Client: One tyrosine on my target, a DUF4926 domain-containing protein from Gemmatimonadota, meets both a strand and a loop of my 87-residue minibinder.

The target is: MRYATIVEMLDYAGGHDQVVRITTTDDYQVTGIPTSVDTDPEALEVYLRPVGAEDTEIAVLLTHIKDVQIT

The starting binder is: KKKTFIFLLPGYKVKDEYFKDGKFVYELERNGEVITVKAKFDKENNYVEIEGISRKRRTKKIIPNARILSVEMDEKNGMFIVEVEVD

Predicted complex (target, then binder):
Amino acid sequence: MRYATIVEMLDYAGGHDQVVRITTTDDYQVTGIPTSVDTDPEALEVYLRPVGAEDTEIAVLLTHIKDVQIT
Amino acid sequence: KKKTFIFLLPGYKVKDEYFKDGKFVYELERNGEVITVKAKFDKENNYVEIEGISRKRRTKKIIPNARILSVEMDEKNGMFIVEVEVD
């Protein structure tokens, strides 16, 4: 999946409170609702809130993402 | 109240782990890419600082009015985990 498409999908899902499943370049999968997407070259990260774990925040590097699925 | 911050870093191996200058530090490597992750309680200003440092990037997360409960690098699951208590 192209980088620009990944960012657009994460922004869309975050703006609509939708759960995404992110597949990393290592084929690891993480799920949650995107809370912020930071495309600043010094950051390049998305923050996720896992479903059912409202006190947890997961940071994922945008460059480690190969696929995004809105679920 | 307890909160958990996770920096997801799958496939990284711990090359070094130490405590220095009030910081819990992990030096991580994957396929020649090095990332340093750090967590510190700043006692003077009462916040937790979490950093991720690579050749190209430096990110910093500030959690105000918080203190560290635990810091762990779970290499198997690729998670740098910081648990904090927030006032």
């Amino acid at each position: 999946m192209r980088y620009a498409t990944i960012v657009e999908m994460l922004d869309y899902a975050g703006g609509h409170d939708q759960v995404v499943r992110i597949t990393t370049t290592d084929d690891y999968q993480v799920t949650g609702i995107p809370t912020s997407v930071d495309t600043d070259p010094e950051a390049l990260e998305v923050y996720l809130r896992p479903v059912g774990a409202e006190d947890t925040e997961i940071a994922v590097l945008l460059t480690h993402i190969k696929d995004v699925q809105i679920t | 109240k307890k909160k958990t911050f996770i920096f997801l870093l799958p496939g990284y191996k711990v090359k070094d782990e130490y405590f220095k200058d009030g910081k819990f530090v992990y030096e991580l490597e994957r396929n020649g890419e090095v990332i340093t992750v750090k967590a510190k309680f700043d006692k003077e200003n009462n916040y937790v600082e979490i950093e991720g440092i690579s050749r190209k990037r430096r990110t910093k997360k500030i959690i105000p009015n918080a203190r560290i409960l635990s810091v762990e690098m779970d290499e198997k699951n690729g998670m740098f985990i910081v648990e904090v208590e927030v006032d």

How do they fit together?

Consultant: That tyrosine is Y28, and it lies against binder L8 and P10. The binder's first strand pairs with the target through backbone hydrogen bonds, from T4, I6 and L8 to target D55, E57 and A59. Its sixth strand adds contacts through R57, T59 and K61. All these structures are model-generated, and the binding effects are predicted from them, not measured. Each candidate is built on the best design so far, which I call the template.

Client: What happens to binding if we go with R57G?

Consultant: Nothing really; predicted binding is roughly unchanged. Binder R57 rests against target E42 and L44, whereas glycine, with no side chain, only grazes E42. That packing appears dispensable, but removing it gains nothing, so the template keeps arginine.

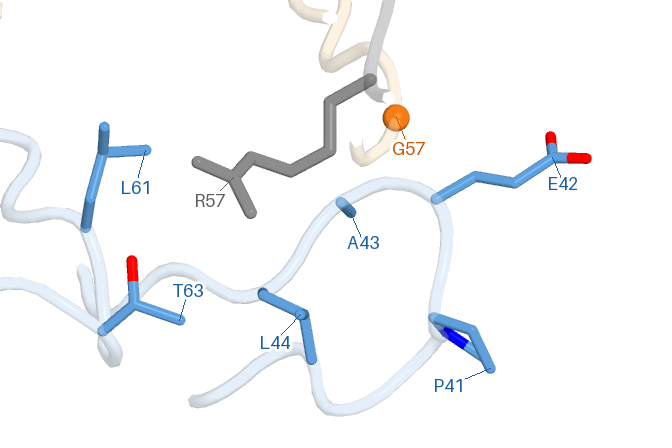
R57G is shown near target E42 and L44, with the old side chain in gray, the new residue in orange and target residues in blue. These views use one predicted model apiece and draw its polar contacts as dashes; a bond that most other predictions lack is treated as absent in the text.

Client: What happens when the binder carries P10H?

Consultant: Predicted binding improves greatly. Proline in this binder loop sits against target T24 and Y28. Histidine keeps the Y28 contact and trades T24 for packing and a hydrogen bond with D26. It probably suits this spot because it offers both a flat ring for the tyrosine and a donor for the aspartate. Binder Y12 and R30 also gain hydrogen bonds, to target H64 and T25 respectively. This candidate becomes the template.

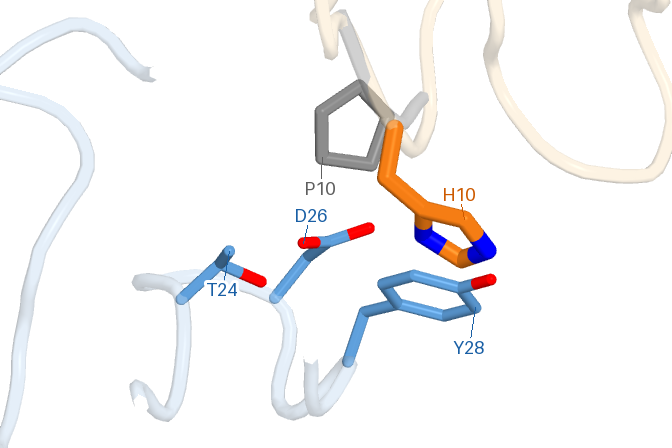
P10H is shown with target T24, D26 and Y28.

Client: Consider F5A/R57A. Does it raise, lower or preserve binding?

Consultant: It lowers predicted binding sharply. In the first strand, F5 covers target Y47 and A59, while alanine hardly reaches E57. At binder position 57, alanine keeps target E42 but loses L44 and a hydrogen bond to T63. Binder T4, F7 and R30 lose contacts too, although L8 picks up target I58. Since R57G is tolerated, I suspect the missing phenyl ring, but F5A is not tested alone. Neither substitution is kept.

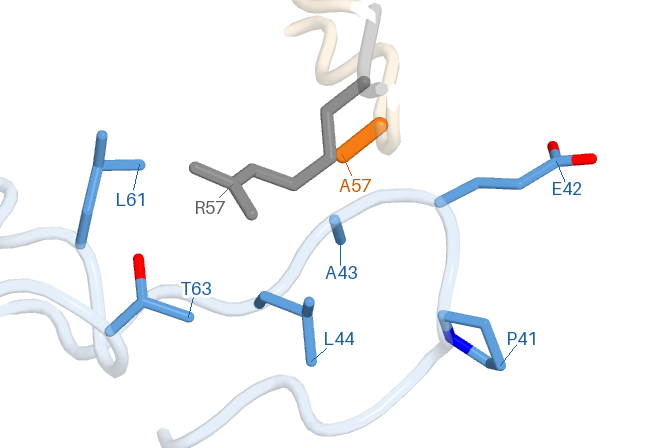
R57A is shown with target E42, L44 and T63.

Client: Does T59V retain, exceed or fall short of the template's binding?

Consultant: It falls far short in the prediction. Valine replaces threonine's hydroxyl with a methyl in the sixth strand, keeping target E45 and adding A43. Elsewhere, binder Y12 loses its hydrogen bond to target H64, and binder R57 leaves target L44. Those losses may outweigh the added packing. The template stands.

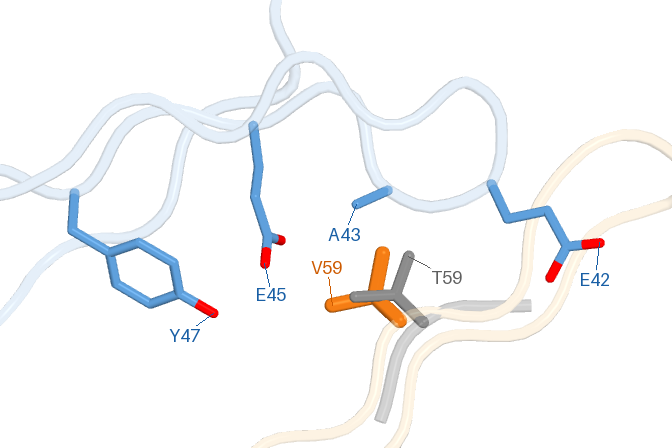
T59V is shown with target A43 and E45.

Client: True or false: K1N/F5K would outperform the template.

Consultant: False; it is predicted to underperform badly and is set aside. In the template, K1 only brushes target D55, while F5 lies on Y47 and A59. The candidate cannot be placed reliably on the target, so its contacts are unknown. A charged lysine may be a poor replacement for that ring, though the two substitutions cannot be separated here.

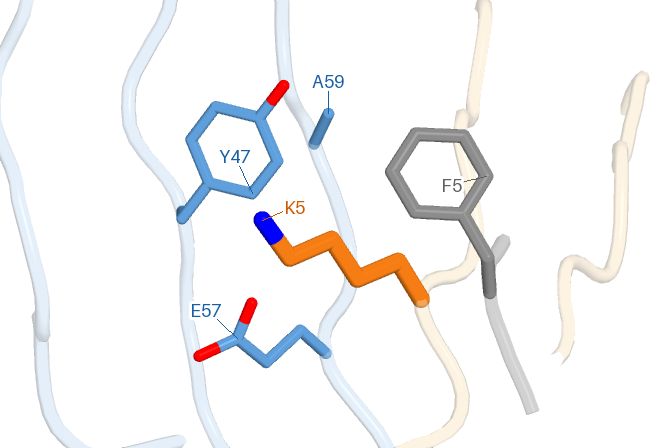
F5K is shown with target Y47, E57 and A59.

Client: K2Y: good idea or bad idea for binding?

Consultant: Neither, really. Computed binding holds steady, and the template keeps lysine. Both side chains, near the start of the first strand, scarcely reach target D55, so the ring seems to have little to work with. Binder T59 gains a hydrogen bond to target E45, while binder K61 loses its packing against target Y47.

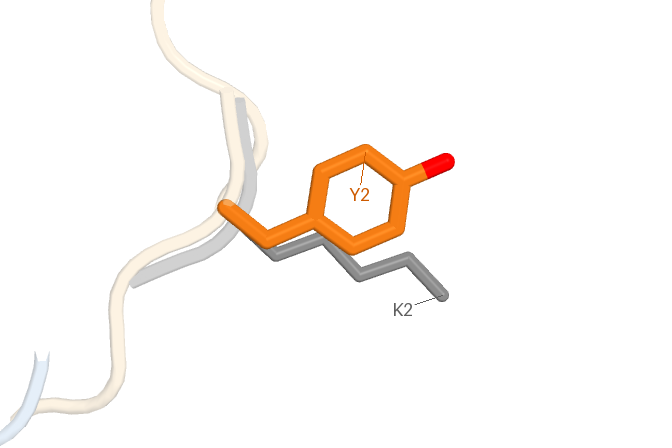
K2Y is shown, with no target residue close enough to draw.

Client: What happens if we go with Y12F/T59V?

Consultant: Predicted binding improves. Phenylalanine at loop position 12 still leans on target H64, but lacks the hydroxyl that hydrogen-bonds to it. Binder E33 now makes a hydrogen bond to H64 instead, and V59 again touches target A43 and E45. Since T59V alone does much worse, Y12F evidently helps in its presence, perhaps by letting H64 change partners. Whether Y12F would help alone is unknown. Both enter the template.

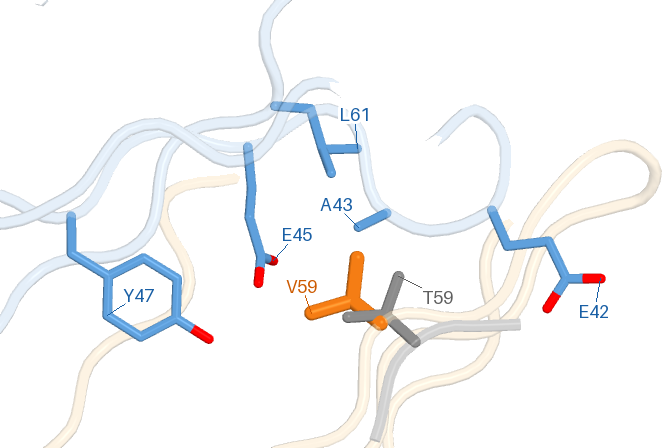
T59V, one of the paired substitutions, is shown with target A43, E45 and Y47.

Client: What happens when the binder carries K61E?

Consultant: Binding is expected to deteriorate severely. K61, in the sixth strand, forms a salt bridge with target E57. Glutamate loses it and only skims target Y47, and the like charges may repel. Binder F5 also loses target A59. A salt bridge gained between binder R30 and target D26 apparently cannot compensate, so lysine stays.

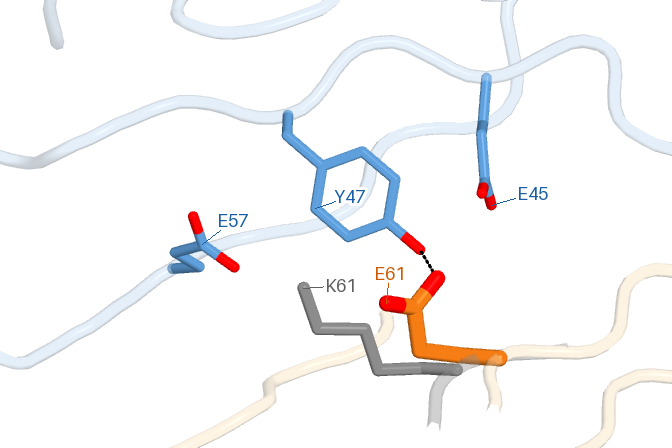
K61E is shown with target E45, Y47 and E57.

Client: Consider L8T. Does it raise, lower or preserve binding?

Consultant: It lowers modelled binding a great deal. In the first strand, L8 nestles among target Y28, V30 and V60 while its backbone bonds to A59. The threonine candidate has no trustworthy bound arrangement. A shorter, more polar side chain probably cannot fill that hydrophobic patch. Leucine remains.

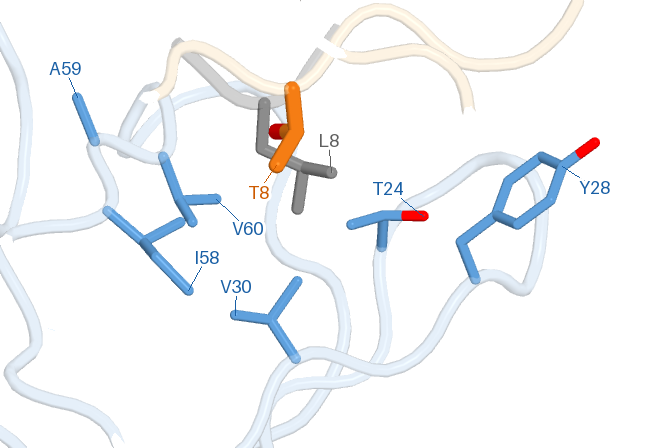
L8T is shown with target Y28, V30, A59 and V60.

Client: Does G11Y retain, exceed or fall short of the template's binding?

Consultant: It is predicted to fall short by a wide margin. G11, in the loop between binder H10 and F12, has only a glancing contact with target D26, and with tyrosine the binder's placement is uncertain. Contacts do not explain this. The loop may need glycine's backbone freedom or lack room for a ring. Glycine is kept.

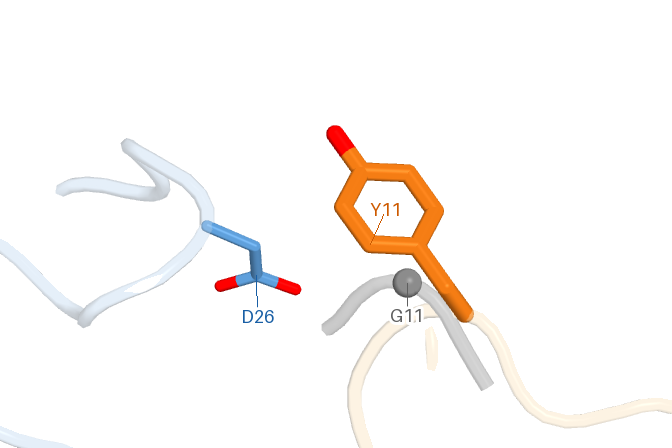
G11Y is shown with target D26.

Client: True or false: H10P would outperform the template.

Consultant: False; its computed binding is weaker. Proline, back in the loop, touches target T24, D26 and Y28 but cannot donate the hydrogen bond to D26. The decline comes despite binder F5 reaching target E57 and binder R30 forming a salt bridge with D26. That supports a role for histidine's hydrogen bond, and H10 stays.

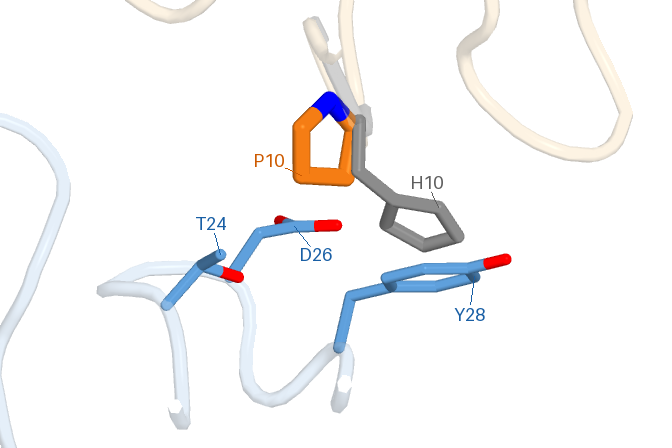
H10P is shown with target T24, D26 and Y28.

Client: N77I: good idea or bad idea?

Consultant: Neither; predicted affinity stays about level. This binder loop position is at the fringe of target Y28 with either side chain, presumably too far away for extra hydrophobic surface to pay off. The template is unchanged.

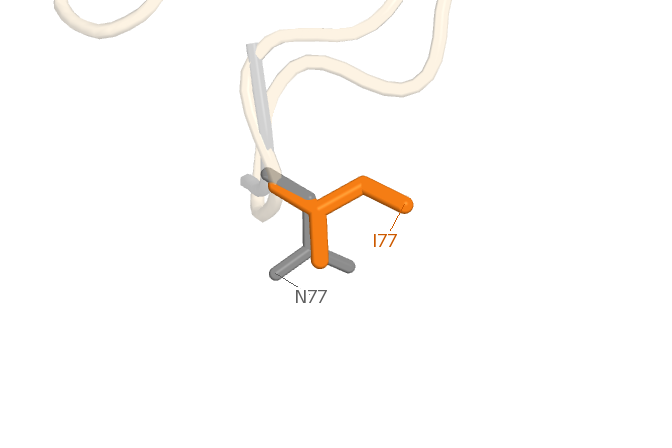
N77I is shown, with no target residue near enough to draw.

Client: What happens to binding if we go with K61M?

Consultant: It gets much weaker in the prediction. Methionine is long and flexible like lysine, but has no charge for the salt bridge to target E57, and no dependable complex emerges. With both an acidic and a neutral replacement faring poorly, the positive charge looks important at this sixth-strand position. K61 is retained.

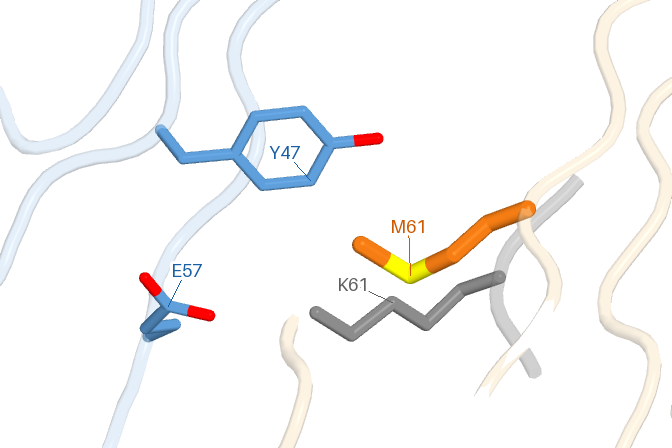
K61M is shown with target Y47 and E57.

Client: What happens when the binder carries E33N/R58K?

Consultant: Modelled binding deteriorates steeply, so neither is kept. E33, in the fourth strand, touches and hydrogen-bonds to target H64, while R58, in the sixth, shares a backbone hydrogen bond with target E42. The new complex is too uncertain to read. Asparagine might be too short to reach H64, and lysine could in principle keep a backbone bond, but either substitution could be responsible.

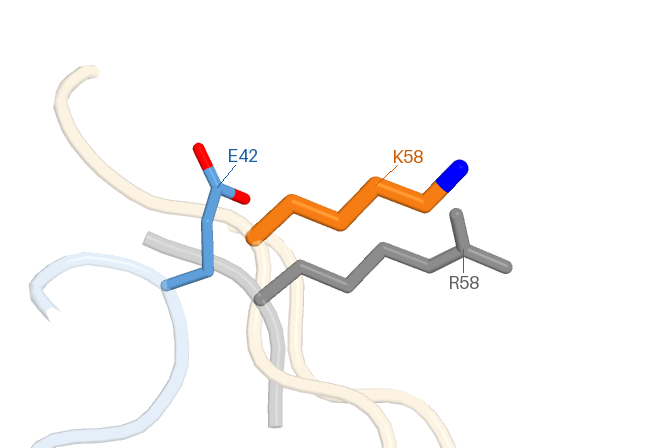
R58K is shown with target E42.

Client: Consider F19V. Does it raise, lower or preserve binding?

Consultant: It raises predicted binding. Position 19, in the binder's second strand, makes no consistent contact with the target as either residue, so the contacts offer no explanation. Valine favors strands and might help the binder's own fold, but that is conjecture. V19 joins the template.

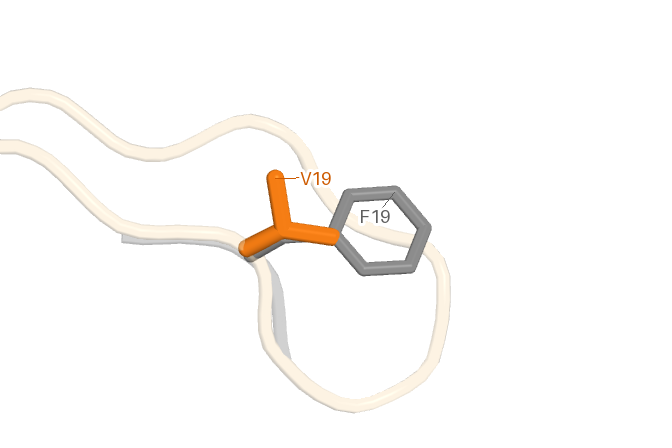
F19V is shown, with no target residue within drawing range.

Client: Does F7M retain, exceed or fall short of the template's binding?

Consultant: It retains about the same predicted binding. F7, in the first strand, rests on target L61, while methionine merely brushes A59. The ring's contact thus seems to contribute little, though with nothing gained, the template keeps it.

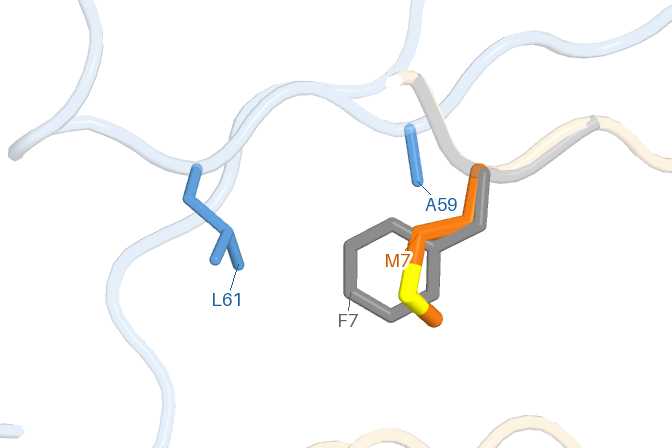
F7M is shown with target A59 and L61.

Client: Which design comes out best overall?

Consultant: The one carrying P10H/Y12F/F19V/T59V. It is predicted to bind far better than the starting binder, and its interface is modelled with confidence.

Its sequence is: KKKTFIFLLHGFKVKDEYVKDGKFVYELERNGEVITVKAKFDKENNYVEIEGISRKRRVKKIIPNARILSVEMDEKNGMFIVEVEVD

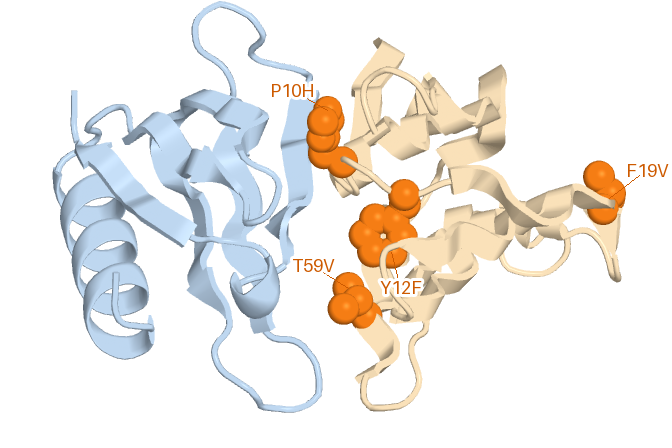
The whole final complex is shown with the target in pale blue, the binder in pale orange and the side chains that differ from the start as orange spheres.

Client: So what does this target want from a binder?

Consultant: The predictions favor a first strand whose backbone pairs with target D55, E57 and A59 through binder T4, I6 and L8. That strand should carry a leucine at position 8 for target Y28, V30 and V60, and probably an aromatic ring at 5 for Y47 and A59.

Around it, they favor specific polar partners: histidine at binder position 10 for target D26 and Y28, and a positive charge at 61 for target E57. Target H64 appears well served by packing from binder F12 and a hydrogen bond from E33. Valine at 59 is favored only together with F12, and valine at 19 helps without any steady target contact.

The predictions argue against neutralizing or reversing the charge of binder K61, making L8 small and polar, putting a bulky ring at G11 or restoring proline at 10. Replacing F5 or E33 looks risky too, though that evidence comes only from paired substitutions. Binder positions 2, 7, 57 and 77 each tolerate the single substitution tried, without predicted gain.